Client: The target is a sulfurtransferase TusA family protein from the Terrabacteria group: MTGPSAPAAVLDNRSAPCAIGLIRAAERVRALAPGQELEVLSRDRFAPYEVPLWAERDGHALLAQERTGLWPRRYWRFRIRRG

The starting antibody Fv is: VH: EVQLQQSGPELVQPGASVKISCKTSGYTFTTYPMHWVKQSHGKSLEWIGGIKPKNGKTSYKQSFKDKATLTVDKSSSTAYMELNSLTSEDSAVYYCATGTGRYWGQGTLVTVSA VL: DILLTQSPAILSVSPGERVSFSCRASQSVSVFFHWFQQRINGSPRLLIEYISLRASGIPSRFSGSGSGTDFTLTINSVESEDIADYYCQQLLSYPLTFGSGTKLEIK

A model of the two together, with the target as the first chain:
């Protein structure tokens, strides 16, 4: 049984204040080649709305979005393929 | 090198229509939405609408819904904007832009003469 | 529609001076906020994306800051080539909107 390919980069934004996490994602994806994947981890309550919007605006594919981890330390995991 | 090459200037009479082209190269055409922007002489920039090249889905500013029609031709990597029922208020430079503003066409001057 | 208010309409500075451009949004735009430069007879040029990220090829003298509704573009040492109009843009929600612009003049 094979799972999804490992991402080319992981950005751990789980301790990032406010909106800085999305700016970091936008900057980090610039270092990837088209088709490479970025995994973004976030506890920001707006992430499930803003990450998909950013991906759509910037021309990236949102491959997966899931809420994971154990309460009270749950977080969002996004998989983004650079377009 | 990414390029957005727009069709040349248009001098037209009131009531006519014009179709502006925006031919793209240097990137995968379906990657980004294409947006169209109006700039009247000496004025700010005004978003007209956008189109997703992959499926042709459009969004328009309300004031342009009956004025502009956006289309794409994926086979030629070209976006189009048609402006109908032209009046002097439609005289402007029109830009195509994509990549969240990273890439802009050179602009197309439309002049509507009396 | 989200209104972007730029101030002042005109900035006049000497070469080498630090200059700041202000843009205020009528409601929060989160990080979906860009700055553009437009030289006479030119197309708009992206300077800063997502509040503070310099676009490719943009000199380090340009920087962006702000949050939510209040945004600032700064040129830390103005050069003659910076003579232009500067526009802010929000891309959080349709319709996308631009500010009315600030003209930079060199004394």
């Amino acid at each position: 049984m094979t799972g999804p390919s490992a991402p080319a980069a992981v950005l751990d934004n789980r301790s990032a204040p406010c909106a800085i996490g999305l700016i970091r994602a936008a900057e980090r994806v610039r270092a990837l080649a088209p088709g490479q994947e970025l995994e973004v981890l976030s506890r920001d309550r707006f992430a499930p709305y803003e990450v998909p919007l950013w991906a759509e605006r910037d021309g990236h594919a949102l491959l997966a979005q899931e809420r994971t981890g154990l309460w009270p330390r749950r977080y969002w995991r996004f998989r983004i393929r650079r377009g | 090198e990414v390029q957005l090459q727009q069709s040349g200037p248009e001098l037209v009479q009131p009531g006519a229509s014009v179709k502006i082209s925006c031919k793209t190269s240097g990137y995968t055409f379906t990657t980004y939405p294409m947006h169209w922007v109006k700039q009247s002489h000496g004025k700010s920039l005004e978003w007209i609408g956008g189109i997703k090249p992959k499926n042709g889905k459009t969004s328009y500013k309300q004031s342009f819904k009956d004025k502009a029609t956006l289309t794409v031709d994926k086979s030629s990597s070209t976006a189009y904007m048609e402006l109908n029922s032209l009046t002097s208020e439609d005289s402007a430079v029109y830009y195509c832009a994509t990549g969240t503003g990273r890439y802009w066409g050179q602009g197309t001057l439309v002049t509507v003469s009396a | 529609d989200i209104l972007l208010t730029q101030s002042p309409a005109i900035l006049s500075v000497s070469p080498g001076e630090r200059v700041s451009f202000s843009c205020r949004a009528s409601q929060s735009v989160s990080v979906f906020f860009h700055w553009f430069q437009q030289r006479i007879n030119g197309s708009p040029r992206l300077l800063i994306e997502y509040i503070s990220l310099r676009a490719s090829g943009i000199p380090s003298r340009f920087s962006g800051s702000g949050s939510g509704t209040d945004f600032t573009l700064t040129i830390n040492s103005v050069e003659s080539e910076d003579i232009a109009d500067y526009y802010c843009q929000q891309l959080l929600s349709y319709p996308l909107t631009f500010g009315s612009g600030t003209k930079l003049e060199i004394k």

Consultant: All structures and binding outcomes here are computed predictions, not laboratory measurements.

Client: With each chain numbered sequentially, what does light Y94P do?

Consultant: It is predicted to diminish binding. The CDR-L3 tyrosine rests against target R57, which proline only grazes. That long arginine side chain probably benefits from an aromatic ring beside it.

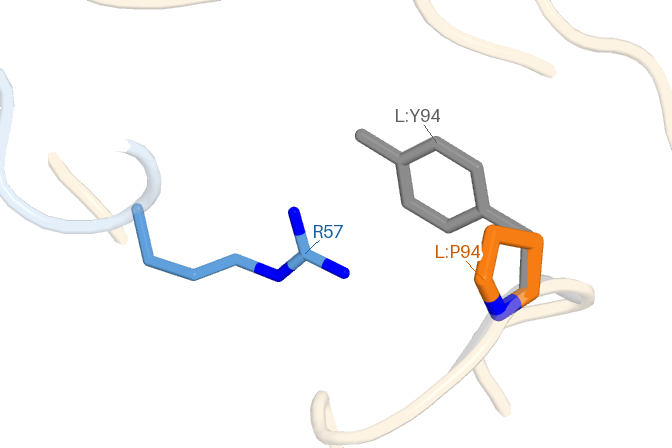
Light Y94P is shown near target R57, with the old side chain gray, the new one orange and the target blue. Each close-up shows one of several predicted models, with close polar atoms joined by dashes; the text follows the consensus of the predictions, so the two can differ.

Client: And heavy T31S/light Y94S?

Consultant: This mutant comes out behind in the prediction. Heavy S31 keeps threonine's contact with target G83, but light S94 hardly reaches target R57, and light Y50 loses its hydrogen bond to target D58. Removing the ring is again a plausible cause, though neither substitution is isolated.

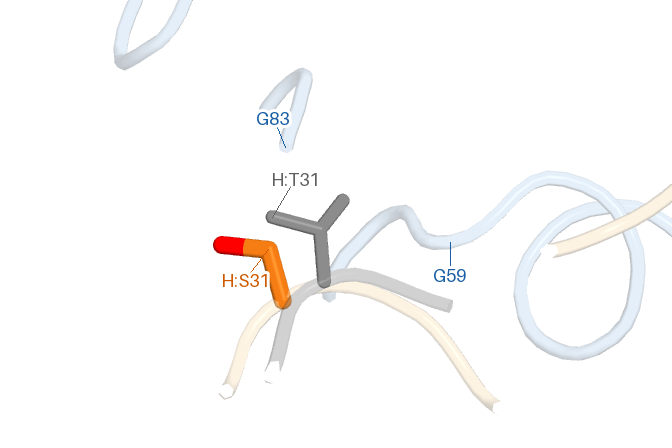
Heavy T31S is shown with target G59 and G83.

Client: How about heavy Y32F/light L53F?

Consultant: It underperforms badly in silico. Heavy Y32 in CDR-H1 originally lies against target D58 and G59, and light L53 in CDR-L2 against target I23, A26 and E27. The mutant cannot be placed reliably, so its contacts offer no explanation.

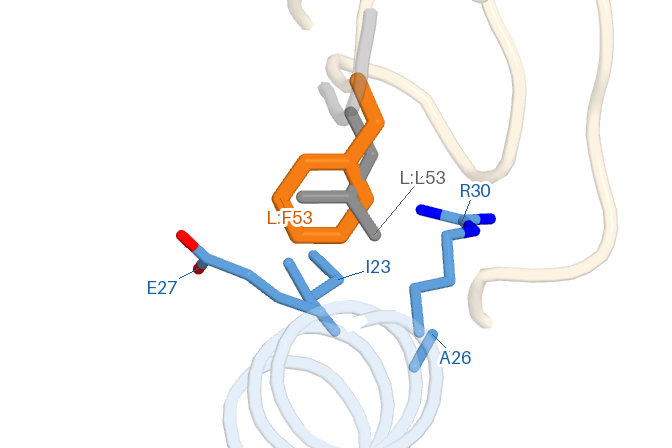
Light L53F is shown with target I23, A26, E27 and R30.

Client: What happens with heavy Y32L/light L92G?

Consultant: The pair is expected to reduce affinity. Heavy L32 only skims target D58 and G59, while light G92 in CDR-L3 loses leucine's backbone hydrogen bond to target R57. Glycine may loosen that loop, but either substitution could be responsible.

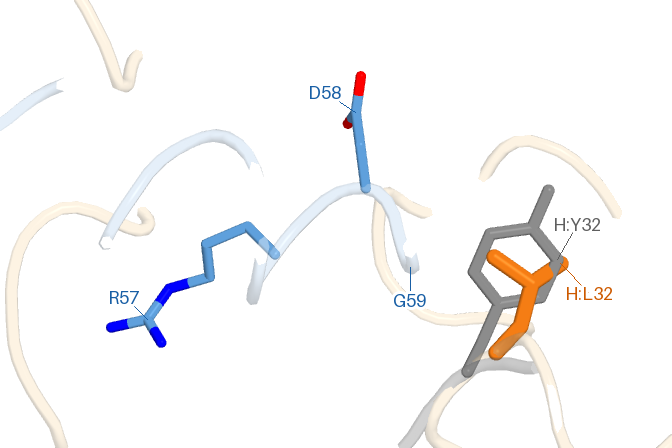
Heavy Y32L is shown with target R57, D58 and G59.

Client: And heavy Y32K/P33Y?

Consultant: This is predicted to boost binding, replacing the starting design as the running best. Lysine trades tyrosine's packing for a hydrogen bond to the backbone of target D58. Where proline scarcely met target E56, heavy Y33 leans against it and forms a hydrogen bond. Light F32 also gains contact with target R57, although heavy T100 loses its packing there and heavy K52 its salt bridge to target E56. A positive charge and a hydroxyl plausibly suit this acidic patch, but their contributions cannot be separated.

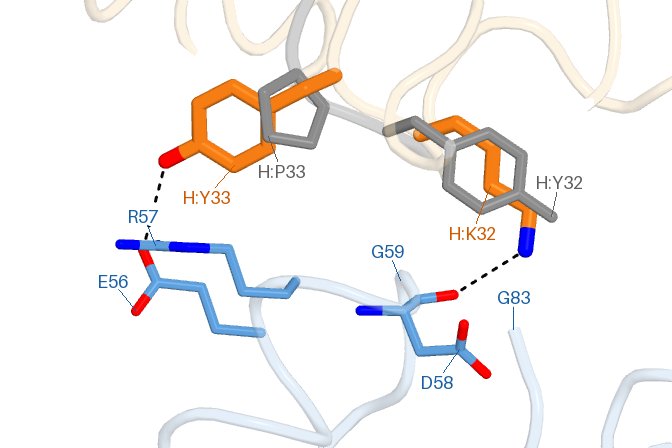
Heavy Y32K/P33Y is shown with target E56, R57, D58, G59 and G83.

Client: From there, what does heavy Y33K do?

Consultant: It comes out about level in the prediction, so tyrosine stays. The hydrogen bond and packing with target E56 disappear, as does light Y50's packing against target D58. Those contacts may be dispensable, or lysine's attraction to the acidic surface may compensate.

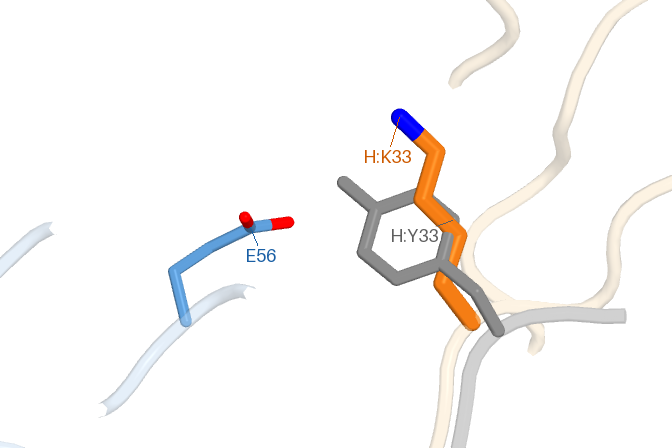
Heavy Y33K is shown with target E56.

Client: What about heavy Y33A/light S93P?

Consultant: It is far inferior by the score. Alanine gives up target E56, and proline loses serine's faint contact with target R57. Heavy K52 regains its salt bridge, but the hydrogen bonds from heavy K32 to target D58 and light S30 to target E50 vanish. These scattered losses suggest a shifted fit.

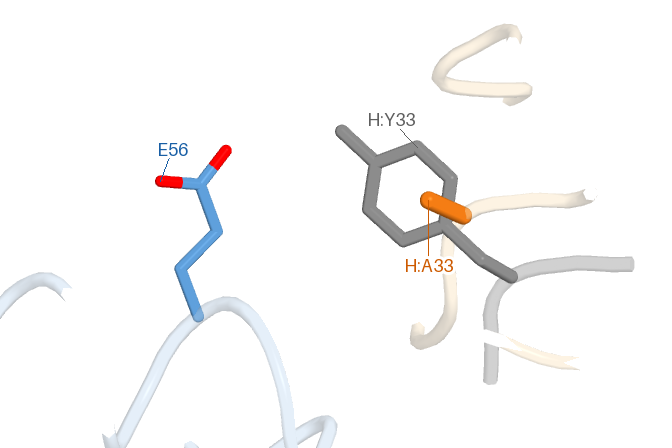
Heavy Y33A is shown with target E56.

Client: And heavy Y33D/light F32Y?

Consultant: This mutant is expected to reduce affinity sharply. Light Y32 in CDR-L1 retains phenylalanine's packing and adds hydrogen bonds to target E50 and W54. However, heavy D33 loses contact with target E56, possibly through charge repulsion, and heavy K32 and light S30 again lose their hydrogen bonds. New bonds in one place need not offset disruption elsewhere.

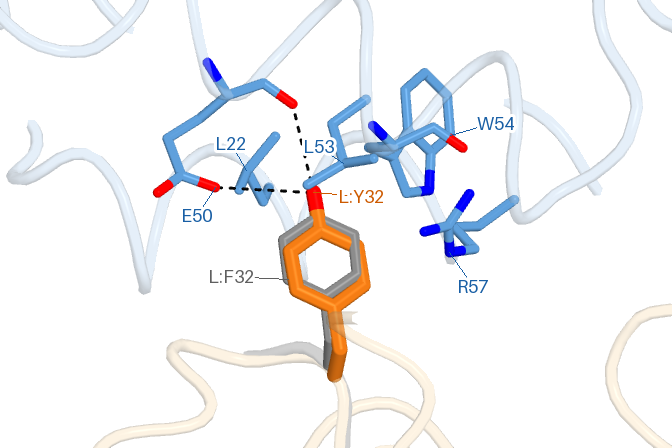
Light F32Y is shown with target L22, E50, L53, W54 and R57.

Client: How does light E49S fare?

Consultant: It underperforms in silico. This framework glutamate forms a salt bridge with target R30, whereas serine makes no lasting contact. The bridge apparently outweighs any repulsion between the glutamate and nearby target D58.

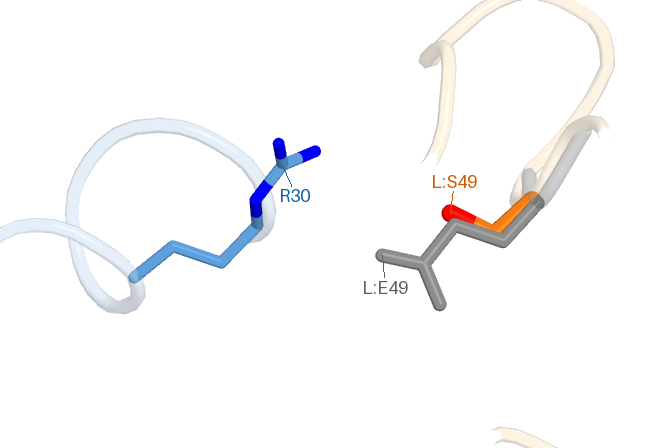
Light E49S is shown with target R30.

Client: What about heavy T31V/light L92F?

Consultant: It comes out ahead in the prediction, and both substitutions join the running best. Valine touches target G83, as threonine does. Phenylalanine preserves the backbone hydrogen bond to target R57 and adds packing against target L53. That hydrophobic contact is a likely contributor, though valine may help too.

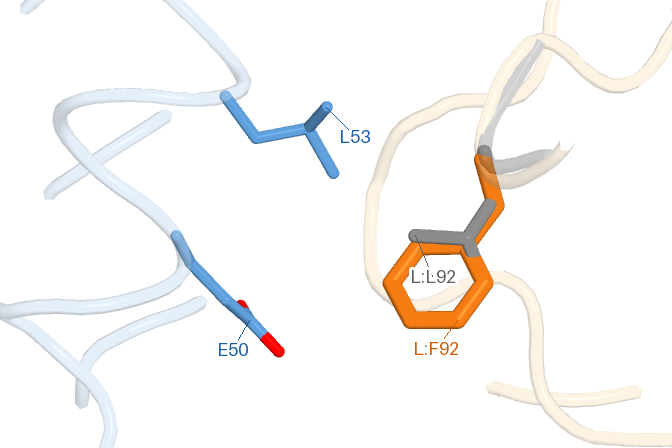
Light L92F is shown with target E50 and L53.

Client: And light E49D/R54K?

Consultant: Predicted binding is essentially unchanged, so neither is kept. Aspartate preserves the salt bridge to target R30, suggesting that charge matters more than length here. Light K54 in CDR-L2 loses arginine's backbone hydrogen bond to that same residue, without an evident net cost for the pair.

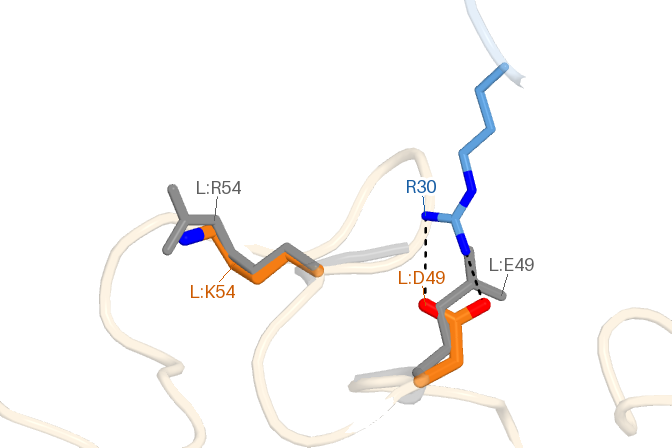
Light E49D/R54K is shown with target R30.

Client: What does light R54E/F92E do?

Consultant: It is predicted to diminish binding greatly. Both positions keep their backbone hydrogen bonds, but light E92 exchanges packing against target L53 for a hydrogen bond to target Y49. Light F32 also loses its packing with target R57, and light L53 with target I23. Added negative charge probably suits this largely acidic surface poorly, though neither substitution can be singled out.

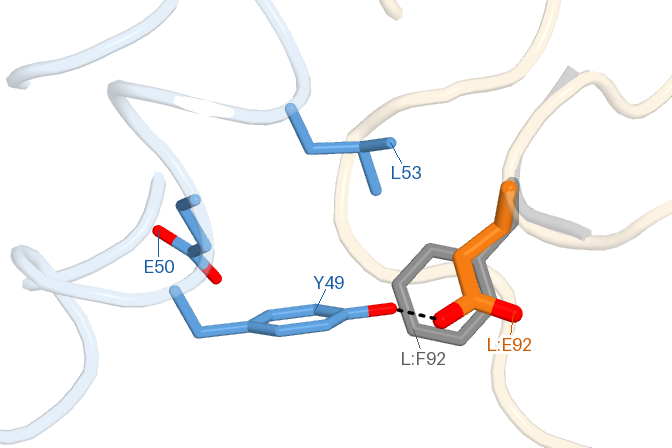
Light F92E is shown with target Y49, E50 and L53.

Client: How about light L91Y?

Consultant: It roughly ties with the running best in silico, so leucine stays. Both residues hydrogen-bond to target R57 through their backbone, and tyrosine's extra packing there brings no apparent benefit.

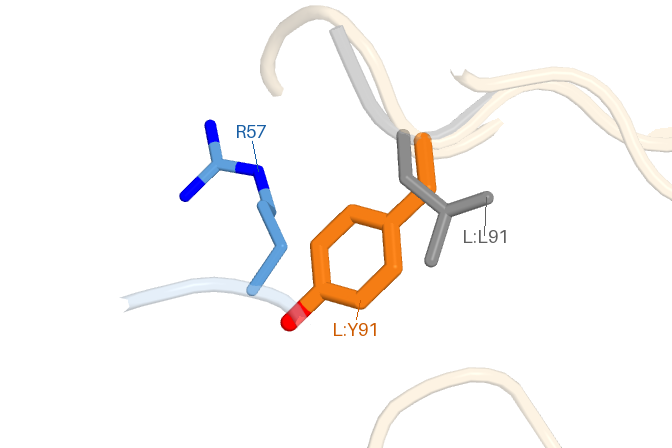
Light L91Y is shown with target R57.

Client: And heavy T100G?

Consultant: It is superior by the score and is carried forward. This CDR-H3 threonine only brushes target R57 and D58, while glycine forms a backbone-to-backbone hydrogen bond with target R57. Removing the branched side chain probably lets the loop approach more closely. Heavy K32 shifts its hydrogen bond from target D58 to G59, and light F32 gains contact with target E50. Meanwhile, heavy Y33 loses its hydrogen bond to target E56, and light L53 its packing with target I23.

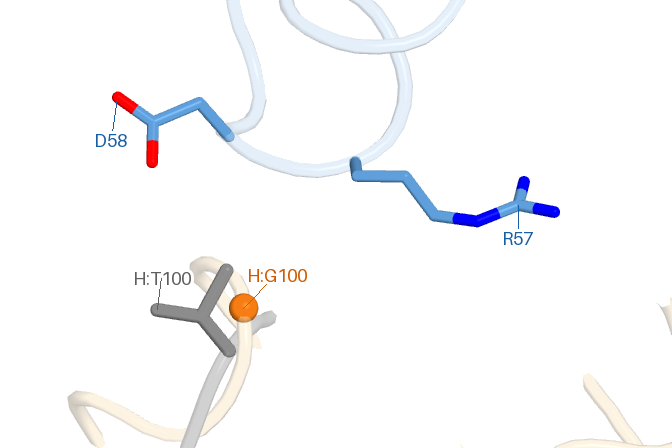
Heavy T100G is shown with target R57 and D58.

Client: What happens with light L53S/L96V?

Consultant: It comes out far behind in the prediction. Light L53 spans target A26, E27 and R30, whereas serine engages only E27, albeit with a hydrogen bond. Light V96 loses leucine's marginal contact with target R57. Light Y94 gains a hydrogen bond to that arginine, but heavy K32 loses its bond to target G59. Reduced coverage of the target helix may be the problem, although valine could contribute.

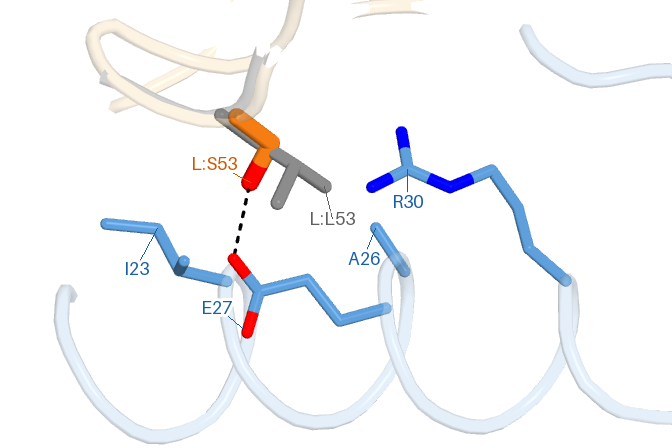
Light L53S is shown with target I23, A26, E27 and R30.

Client: Which design is best overall?

Consultant: The one carrying heavy T31V/Y32K/P33Y/T100G and light L92F. It far outperforms the start in silico, with a confidently predicted interface. Its sequence is: VH: EVQLQQSGPELVQPGASVKISCKTSGYTFTVKYMHWVKQSHGKSLEWIGGIKPKNGKTSYKQSFKDKATLTVDKSSSTAYMELNSLTSEDSAVYYCATGGGRYWGQGTLVTVSA VL: DILLTQSPAILSVSPGERVSFSCRASQSVSVFFHWFQQRINGSPRLLIEYISLRASGIPSRFSGSGSGTDFTLTINSVESEDIADYYCQQLFSYPLTFGSGTKLEIK

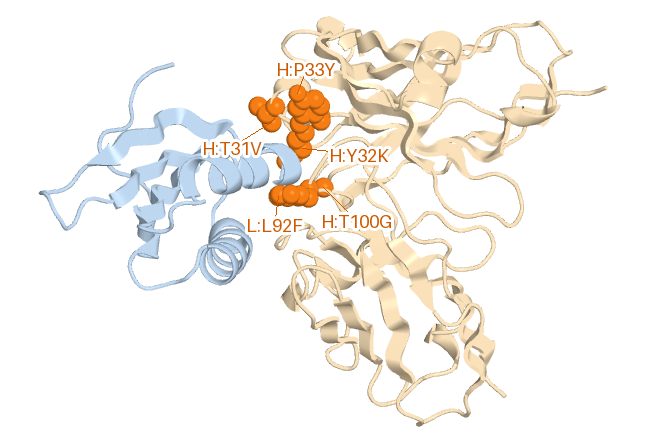
The final complex shows the target in pale blue and the binder in pale orange, with substituted side chains as orange spheres.

Client: What does this target want from a binder?

Consultant: The predictions favor surrounding target R57 with aromatic rings at light 32 and 94, and with backbone hydrogen bonds from light 91, light 92 and a glycine at heavy 100. They favor hydrophobic cover on the target helices from light F92 and L53, alongside light V31 and Y50, which remain unvaried. Light 91 accepts leucine or tyrosine.

For polar contacts, they favor an acid at light 49 facing target R30. Near target E56 to G59, they favor lysine at heavy 32 together with tyrosine or lysine at heavy 33, while heavy R102 supplies a salt bridge to target D58.

They argue against removing the ring at light 94 or the charge at light 49. Less certainly, because the evidence comes from paired substitutions, they discourage serine or phenylalanine at light 53, glycine at light 92, proline at light 93, alanine at heavy 33, and new acids at heavy 33 or light 54 and 92.